The binder covered a mostly helical patch on an archaeal DUF488 domain-containing protein, where leucines and a histidine lay among charged and polar side chains, with a loop threonine at one edge. It was a 79-residue minibinder that met this surface with two helices.

Target sequence: MDEKKEIFTVGFAQKSAEDLIKTLKSNNITKILDIRLSPNSQQAGYAKQDTLEYILRLNDIKYEHNALLAPTKGILEHYRKEGDWEKYEKNFNLLLEHRKSNLKINLDDKENGRICLLCTEPEHSKCHRKLVAEYLAKQLKNVTIIHI

Starting binder: NELARLIRLTIEWLQDNLKKPDEIGDGANEIFQKLNANFMGKAGEVTTKEGKRLMKKFLRLSKKFRKAYKKAKARRAAQ

Predicted starting complex, target first:
């Protein structure tokens, strides 16, 4: 029997903690996979890793951080200077392919329920969360990507 | 077989970057350095004729990439 799976994505920019939690709960999200490179450094308020994990736990949402699903500092800095999304996309996708054997992503764990990838950007169209979701969907059968 | 697939993907990526050598940035070089270290660590595992051909092509393109990156970086530093 083929298992149907949904992978959600969300960005916290321009959202209050209340708005983020409401969005996650209305989609029955049970686990956040934080794919930011440095979720504790230079983050303020509720988006700082320790604070975010606590708030999610209070709302029965599991939290995990996986830096292997994040771009490198060099990719991020180059994109911030140049603004070339196509180049970012090519560099990041190659990076994911090379990391494949080291990516310990447990999407087969049925107890994780509905998983949502979290990054900063308000929109998914030029965010690595879109690329990660597409990569994971390619690795698995019957996966639908939902950007929330 | 997985090694051969990764070498082919990396060759295509190198070729794409070399179409616009002046635009090879620090992010691309960072990726290249990681991939090159990985492939050099696995050079002894390349025993097939096709694998050796792919590795030779990778090494040739890698040399061109390093030269293009150094030139592009120097040009950016001058501005």
């Amino acid at each position: 029997m083929d298992e149907k799976k949904e992978i959600f994505t969300v960005g916290f920019a321009q959202k209050s903690a209340e708005d983020l939690i409401k969005t996650l709960k209305s989609n029955n999200i049970t686990k956040i996979l934080d794919i930011r490179l440095s979720p504790n450094s230079q983050q303020a308020g509720y988006a700082k890793q320790d604070t975010l994990e606590y708030i999610l736990r209070l709302n029965d949402i599991k939290y995990e951080h996986n830096a292997l699903l994040a771009p490198t500092k060099g990719i991020l800095e180059h994109y911030r200077k140049e603004g070339d999304w196509e180049k970012y996309e090519k560099n990041f996708n190659l990076l994911l392919e090379h990391r494949k054997s080291n990516l310990k992503i447990n999407l087969d764990d049925k107890e994780n329920g509905r998983i949502c990838l979290l990054c900063t950007e308000p929109e998914h169209s030029k965010c690595h969360r879109k690329l990660v979701a597409e990569y994971l969907a390619k690795q698995l059968k019957n996966v639908t990507i939902i950007h929330i | 077989n997985e090694l051969a697939r990764l070498i082919r993907l990396t060759i295509e990526w190198l070729q794409d970057n070399l179409k616009k050598p002046d635009e090879i940035g620090d992010g691309a070089n960072e990726i290249f350095q990681k991939l090159n270290a990985n492939f050099m660590g696995k050079a002894g595992e390349v025993t097939t004729k096709e694998g050796k051909r792919l590795m030779k092509k990778f090494l040739r393109l890698s040399k061109k990439f390093r030269k293009a990156y150094k030139k592009a970086k120097a040009r950016r530093a001058a501005q």

All structures and binding effects here were computed, with nothing measured at the bench. Each mutant was built on the current lead, initially the starting binder, and compared with it.

K34S, in helix 2, was predicted to be roughly neutral for binding. The binder's Lys34 had only grazed the target's Thr72, and serine made no lasting contact, so there was apparently little to lose. Lysine stayed.

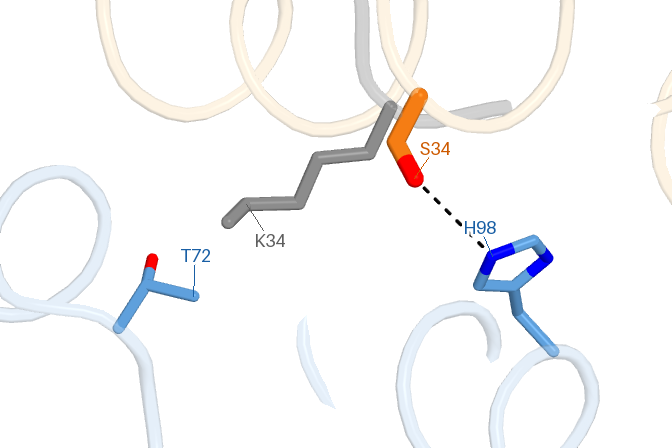
K34S near target Thr72 and His98, with the old side chain gray, the new one orange and target residues blue. These views use one predicted model apiece and draw its polar contacts as dashes; only those that persist from model to model count as bonds in the text.

Carrying L6I, the design was predicted to be a weaker binder than the current lead. Leu6 in binder helix 1 had rested against target Glu97 and His98, and the mutant could not be placed with confidence. Isoleucine branches closer to the backbone, which may have spoiled that fit.

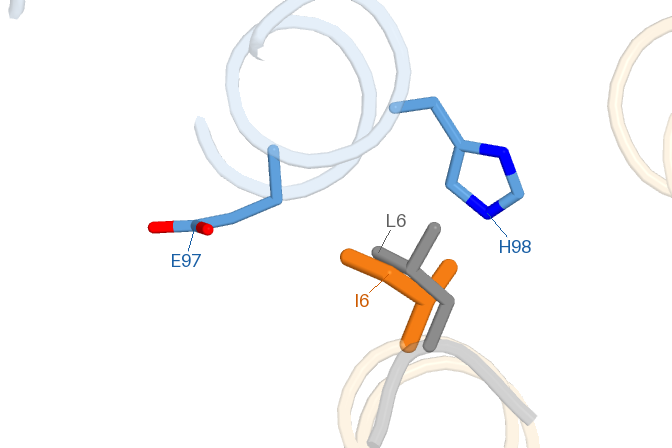
L6I beside target Glu97 and His98.

Incorporating R5M was expected to reduce affinity. Arg5, also in binder helix 1, had formed a salt bridge with target Glu97 while lying near the like charge of target Lys100. No reliable pose emerged with methionine, suggesting that the bridge was worth more than relief from any repulsion.

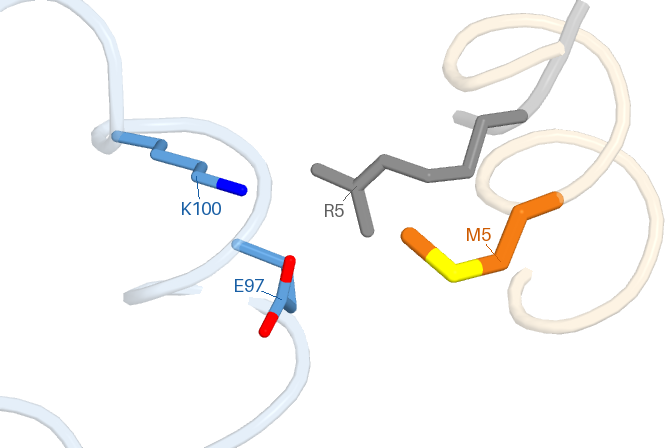
R5M with target Glu97 and Lys100.

Under D16R, the modelled interface became weaker. Asp16 in binder helix 1 had packed against target Lys90 and formed a salt bridge with it. Arginine would put two positive charges together, a plausible reason why the mutant's placement was uncertain.

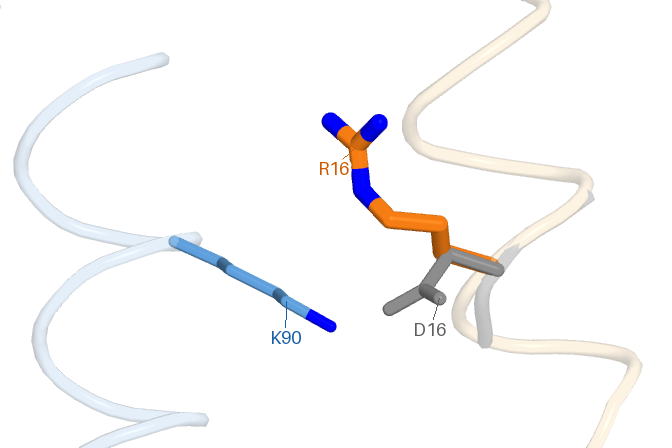
D16R near target Lys90, with the mutant laid onto the earlier design's pose.

With F39H, the binder was predicted to hold the target less avidly. Its Phe39, in helix 2, had lain against target His98. Histidine kept a ring, but a smaller, more polar one that perhaps packed less well, and no dependable complex resulted.

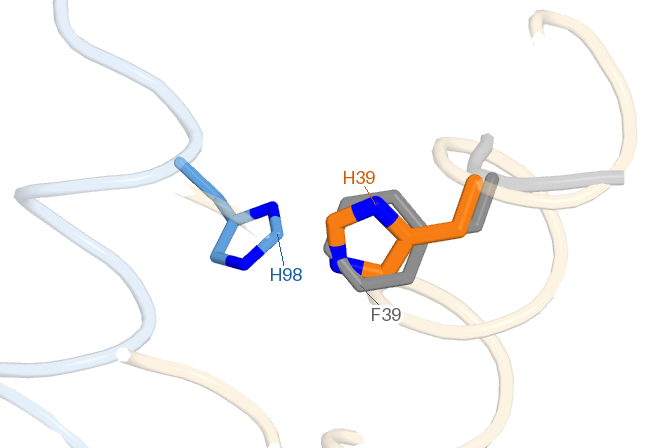
F39H beside target His98, with the mutant superimposed on the earlier pose.

R5W was computed to be detrimental to binding. Like methionine, tryptophan could not replace the salt bridge from binder Arg5 to target Glu97, and the pose was again uncertain. Both results pointed to a need for the positive charge.

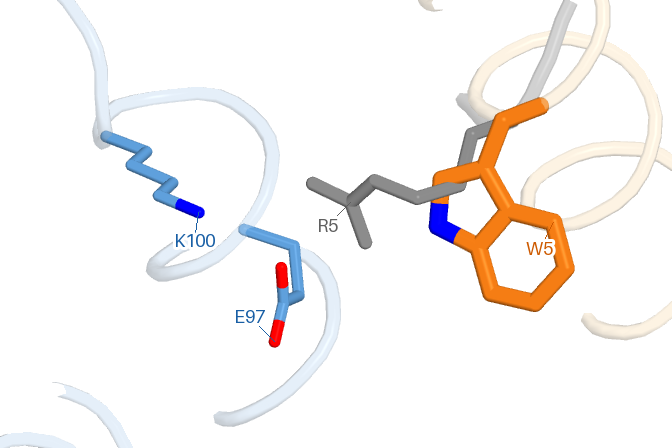
R5W with target Glu97 and Lys100, the mutant overlaid on the earlier pose.

Carrying I31L, the design was predicted to be a far stronger binder, and it became the current lead. Ile31 in binder helix 2 had touched target Ile75 and Asn91, whereas leucine kept Asn91 and exchanged Ile75 for Leu95. Binder Lys34 also took over from Glu30 in packing against target Thr72. The two isomers are similarly hydrophobic, so the gain probably came from shape, with leucine better matching the target helix.

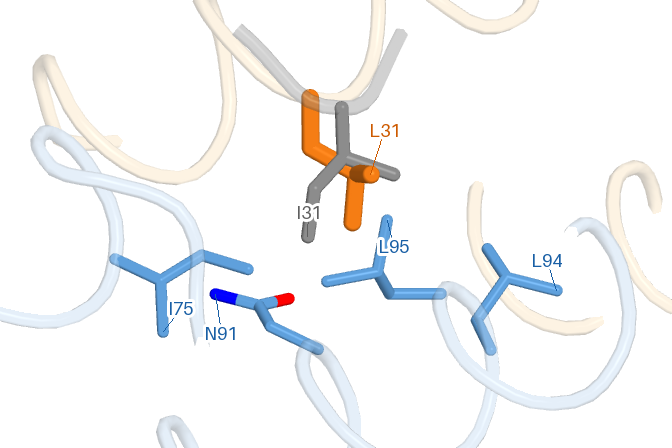
I31L among target Ile75, Asn91, Leu94 and Leu95.

Incorporating K34E left predicted affinity about the same, so it was not kept. The binder's Lys34 had leaned on target Thr72, while glutamate packed against target Leu95 and formed a salt bridge with Arg99. Binder Asn38 also gained hydrogen bonds to target His98. Losses elsewhere may have cancelled these gains, as binder Leu9 left target Glu97, and binder Glu23 lost its salt bridge and backbone hydrogen bond to target Lys87.

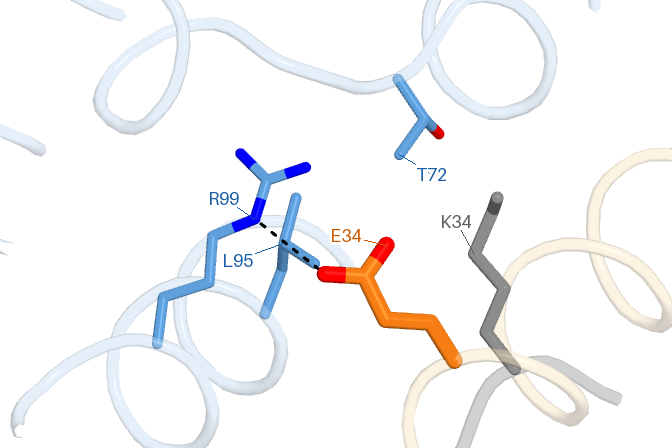
K34E with target Thr72, Leu95 and Arg99.

Under A28Y, the computed interface weakened. Ala28 in binder helix 2 had scarcely reached target Asn91, whereas tyrosine hydrogen-bonded to it and met target His78. Binder Asn38 gained a hydrogen bond to target His98 too. However, the binder's Leu9, Glu23 and Glu30 each lost a contact, with target Glu97, Lys87 and Thr72 respectively, and binder Glu2 approached the like charge of Glu97. The bulky ring seemed to earn its contacts by unsettling others.

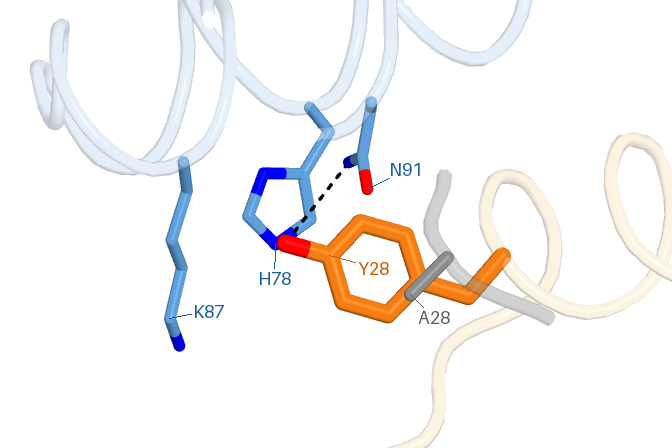
A28Y with target His78, Lys87 and Asn91.

With E30T, the binder was expected to bind less avidly. Its Glu30, in helix 2, had hydrogen-bonded to target Thr72 and the backbone of Gly74, also packing against that glycine. Threonine held no consistent contact, presumably being too short to span the gap.

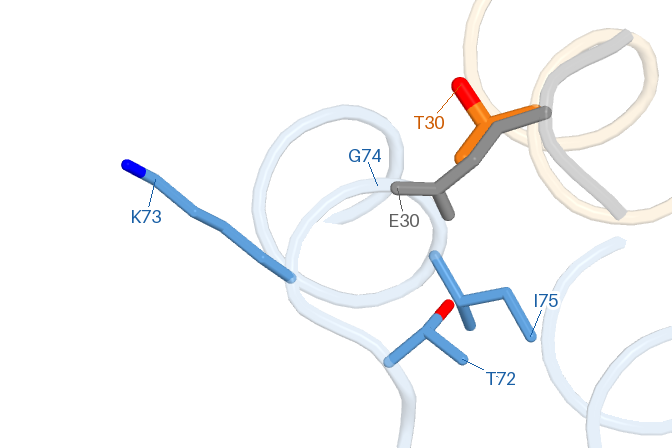
E30T opposite target Thr72, Lys73, Gly74 and Ile75.

W13F was predicted to be severely detrimental to binding. Trp13 in binder helix 1 had both hydrogen-bonded to target Asn91 and covered target Leu94. Phenylalanine lacks the indole NH and offers less surface, and either loss could explain why the mutant found no convincing pose.

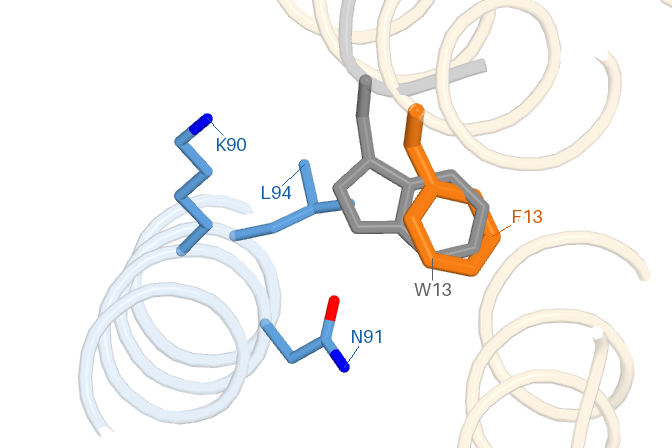
W13F with target Lys90, Asn91 and Leu94.

Carrying L35A, the design was modelled as a stronger binder, and the mutation joined I31L in the current lead. Leu35 in binder helix 2 had contacted target Leu94 and His98, while alanine retained only His98. Binder Asn38 gained a hydrogen bond to that histidine, and binder Glu2 formed a salt bridge with target Lys100, though it also neared target Glu97. Removing bulk may have let the helix settle more comfortably around the histidine.

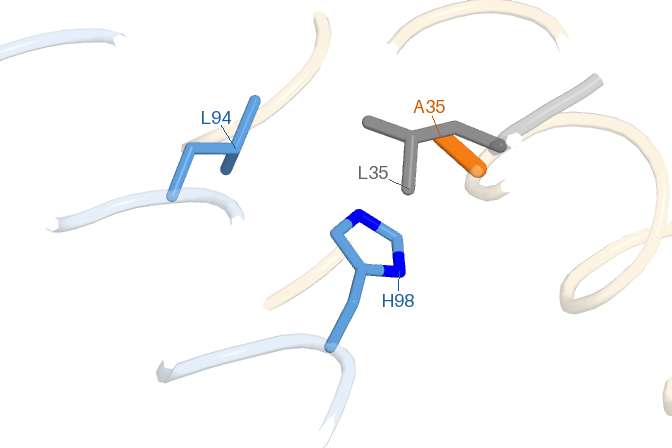
L35A beside target Leu94 and His98.

Incorporating F39Q sharply reduced predicted affinity. It removed the binder ring that had rested on target His98, and the complex could no longer be modelled reliably. As with F39H, a polar side chain seemed a poor substitute for phenylalanine.

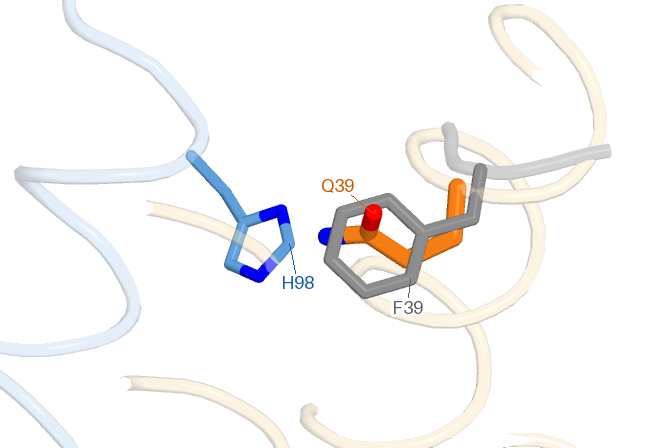
F39Q near target His98, with the mutant laid onto the earlier pose.

Under T10S, the modelled interface became much weaker. Thr10 in binder helix 1 had hydrogen-bonded to target His98, but so did serine, so the contacts did not explain the result. Threonine's methyl group might have helped orient the hydroxyl.

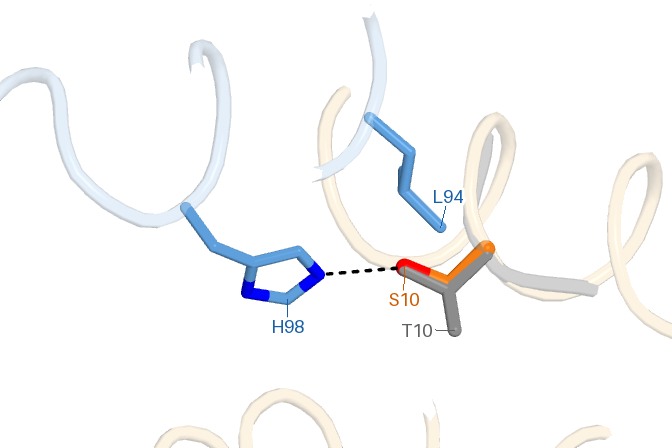
T10S with target Leu94 and His98.

With F39L, the binder was predicted to bind far less avidly. Leucine did not maintain the contact of binder Phe39 with target His98, and binder Glu30 lost its hydrogen bond to target Thr72. Hydrophobicity alone appeared insufficient, and the three replacements together suggested a need for a flat, nonpolar ring.

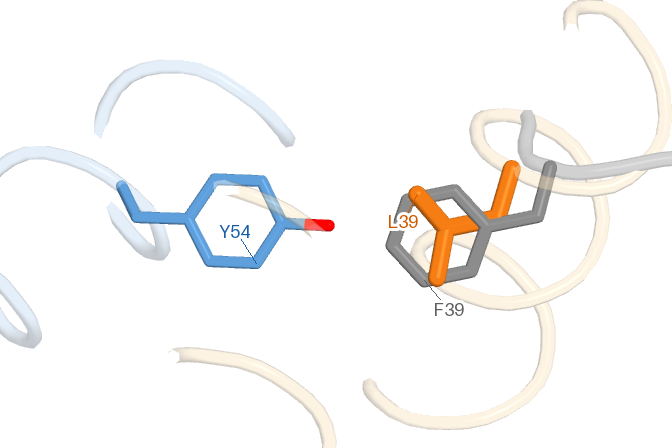
F39L with target Tyr54, the old binder laid onto the new pose.

K34E, now made alongside I31L and L35A, was predicted to benefit binding and was kept. Binder position 34 again traded target Thr72 for packing against Leu95 and a salt bridge with Arg99. Binder Asn38 added packing against target His98, and binder Arg5 was no longer close to target Lys100. The binder still lost Leu9's contact with target Glu97 and Glu23's salt bridge with target Lys87. Only L35A distinguished this background from the earlier one, so the smaller neighbour probably allowed the glutamate to pay off.

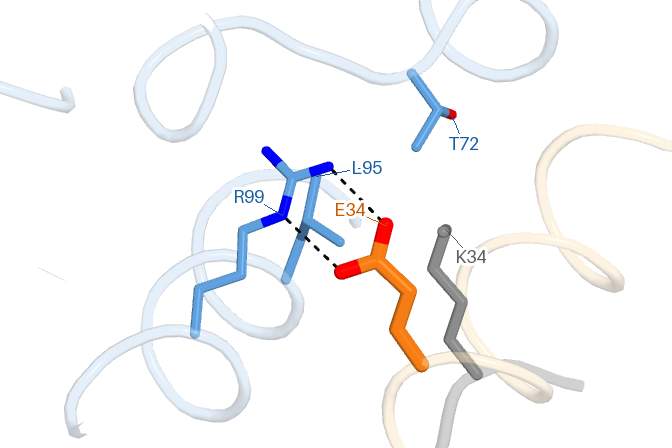
K34E in the Ala35 background, with target Thr72, Leu95 and Arg99.

The best design overall was I31L+K34E+L35A, which had a confidently modelled interface and was predicted to bind far better than the start.

Final binder: NELARLIRLTIEWLQDNLKKPDEIGDGANELFQEANANFMGKAGEVTTKEGKRLMKKFLRLSKKFRKAYKKAKARRAAQ

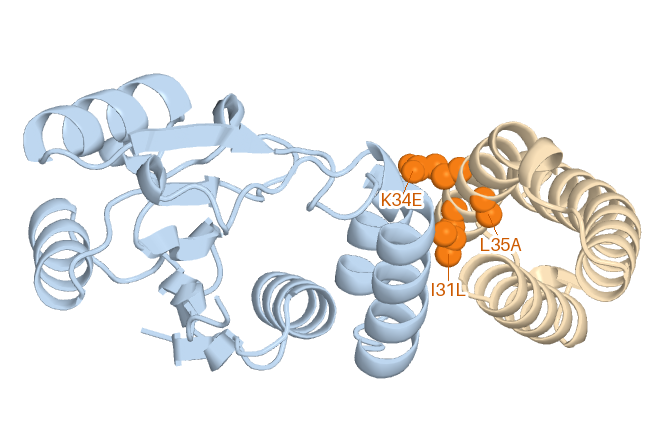
The whole final complex, with the target pale blue, the binder pale orange and side chains differing from the start as orange spheres.

Taken together, the predictions favored a binder that surrounded target His98, using Leu6 and Phe39 for packing, Thr10 and Asn38 for hydrogen bonds, and a small alanine at position 35. Against the target's Asn91, Leu94 and Leu95, they favored a large hydrogen-bonding ring at binder position 13 and leucine over isoleucine at 31. Around this core they preferred complementary charges, pairing binder Arg5 with target Glu97, binder Asp16 with target Lys90 and, once binder Ala35 was present, its neighbour Glu34 with target Arg99. Binder Glu30 supplied the reach to hydrogen-bond with target Thr72 and Gly74.

The changes to avoid, by the same predictions, were removing or reversing the charges at binder positions 5 and 16, shortening position 30, and adding a bulky ring at 28. Even conservative-looking swaps such as L6I, T10S, W13F and F39L were disfavored, suggesting that the core of this site required a close match in shape as well as chemistry.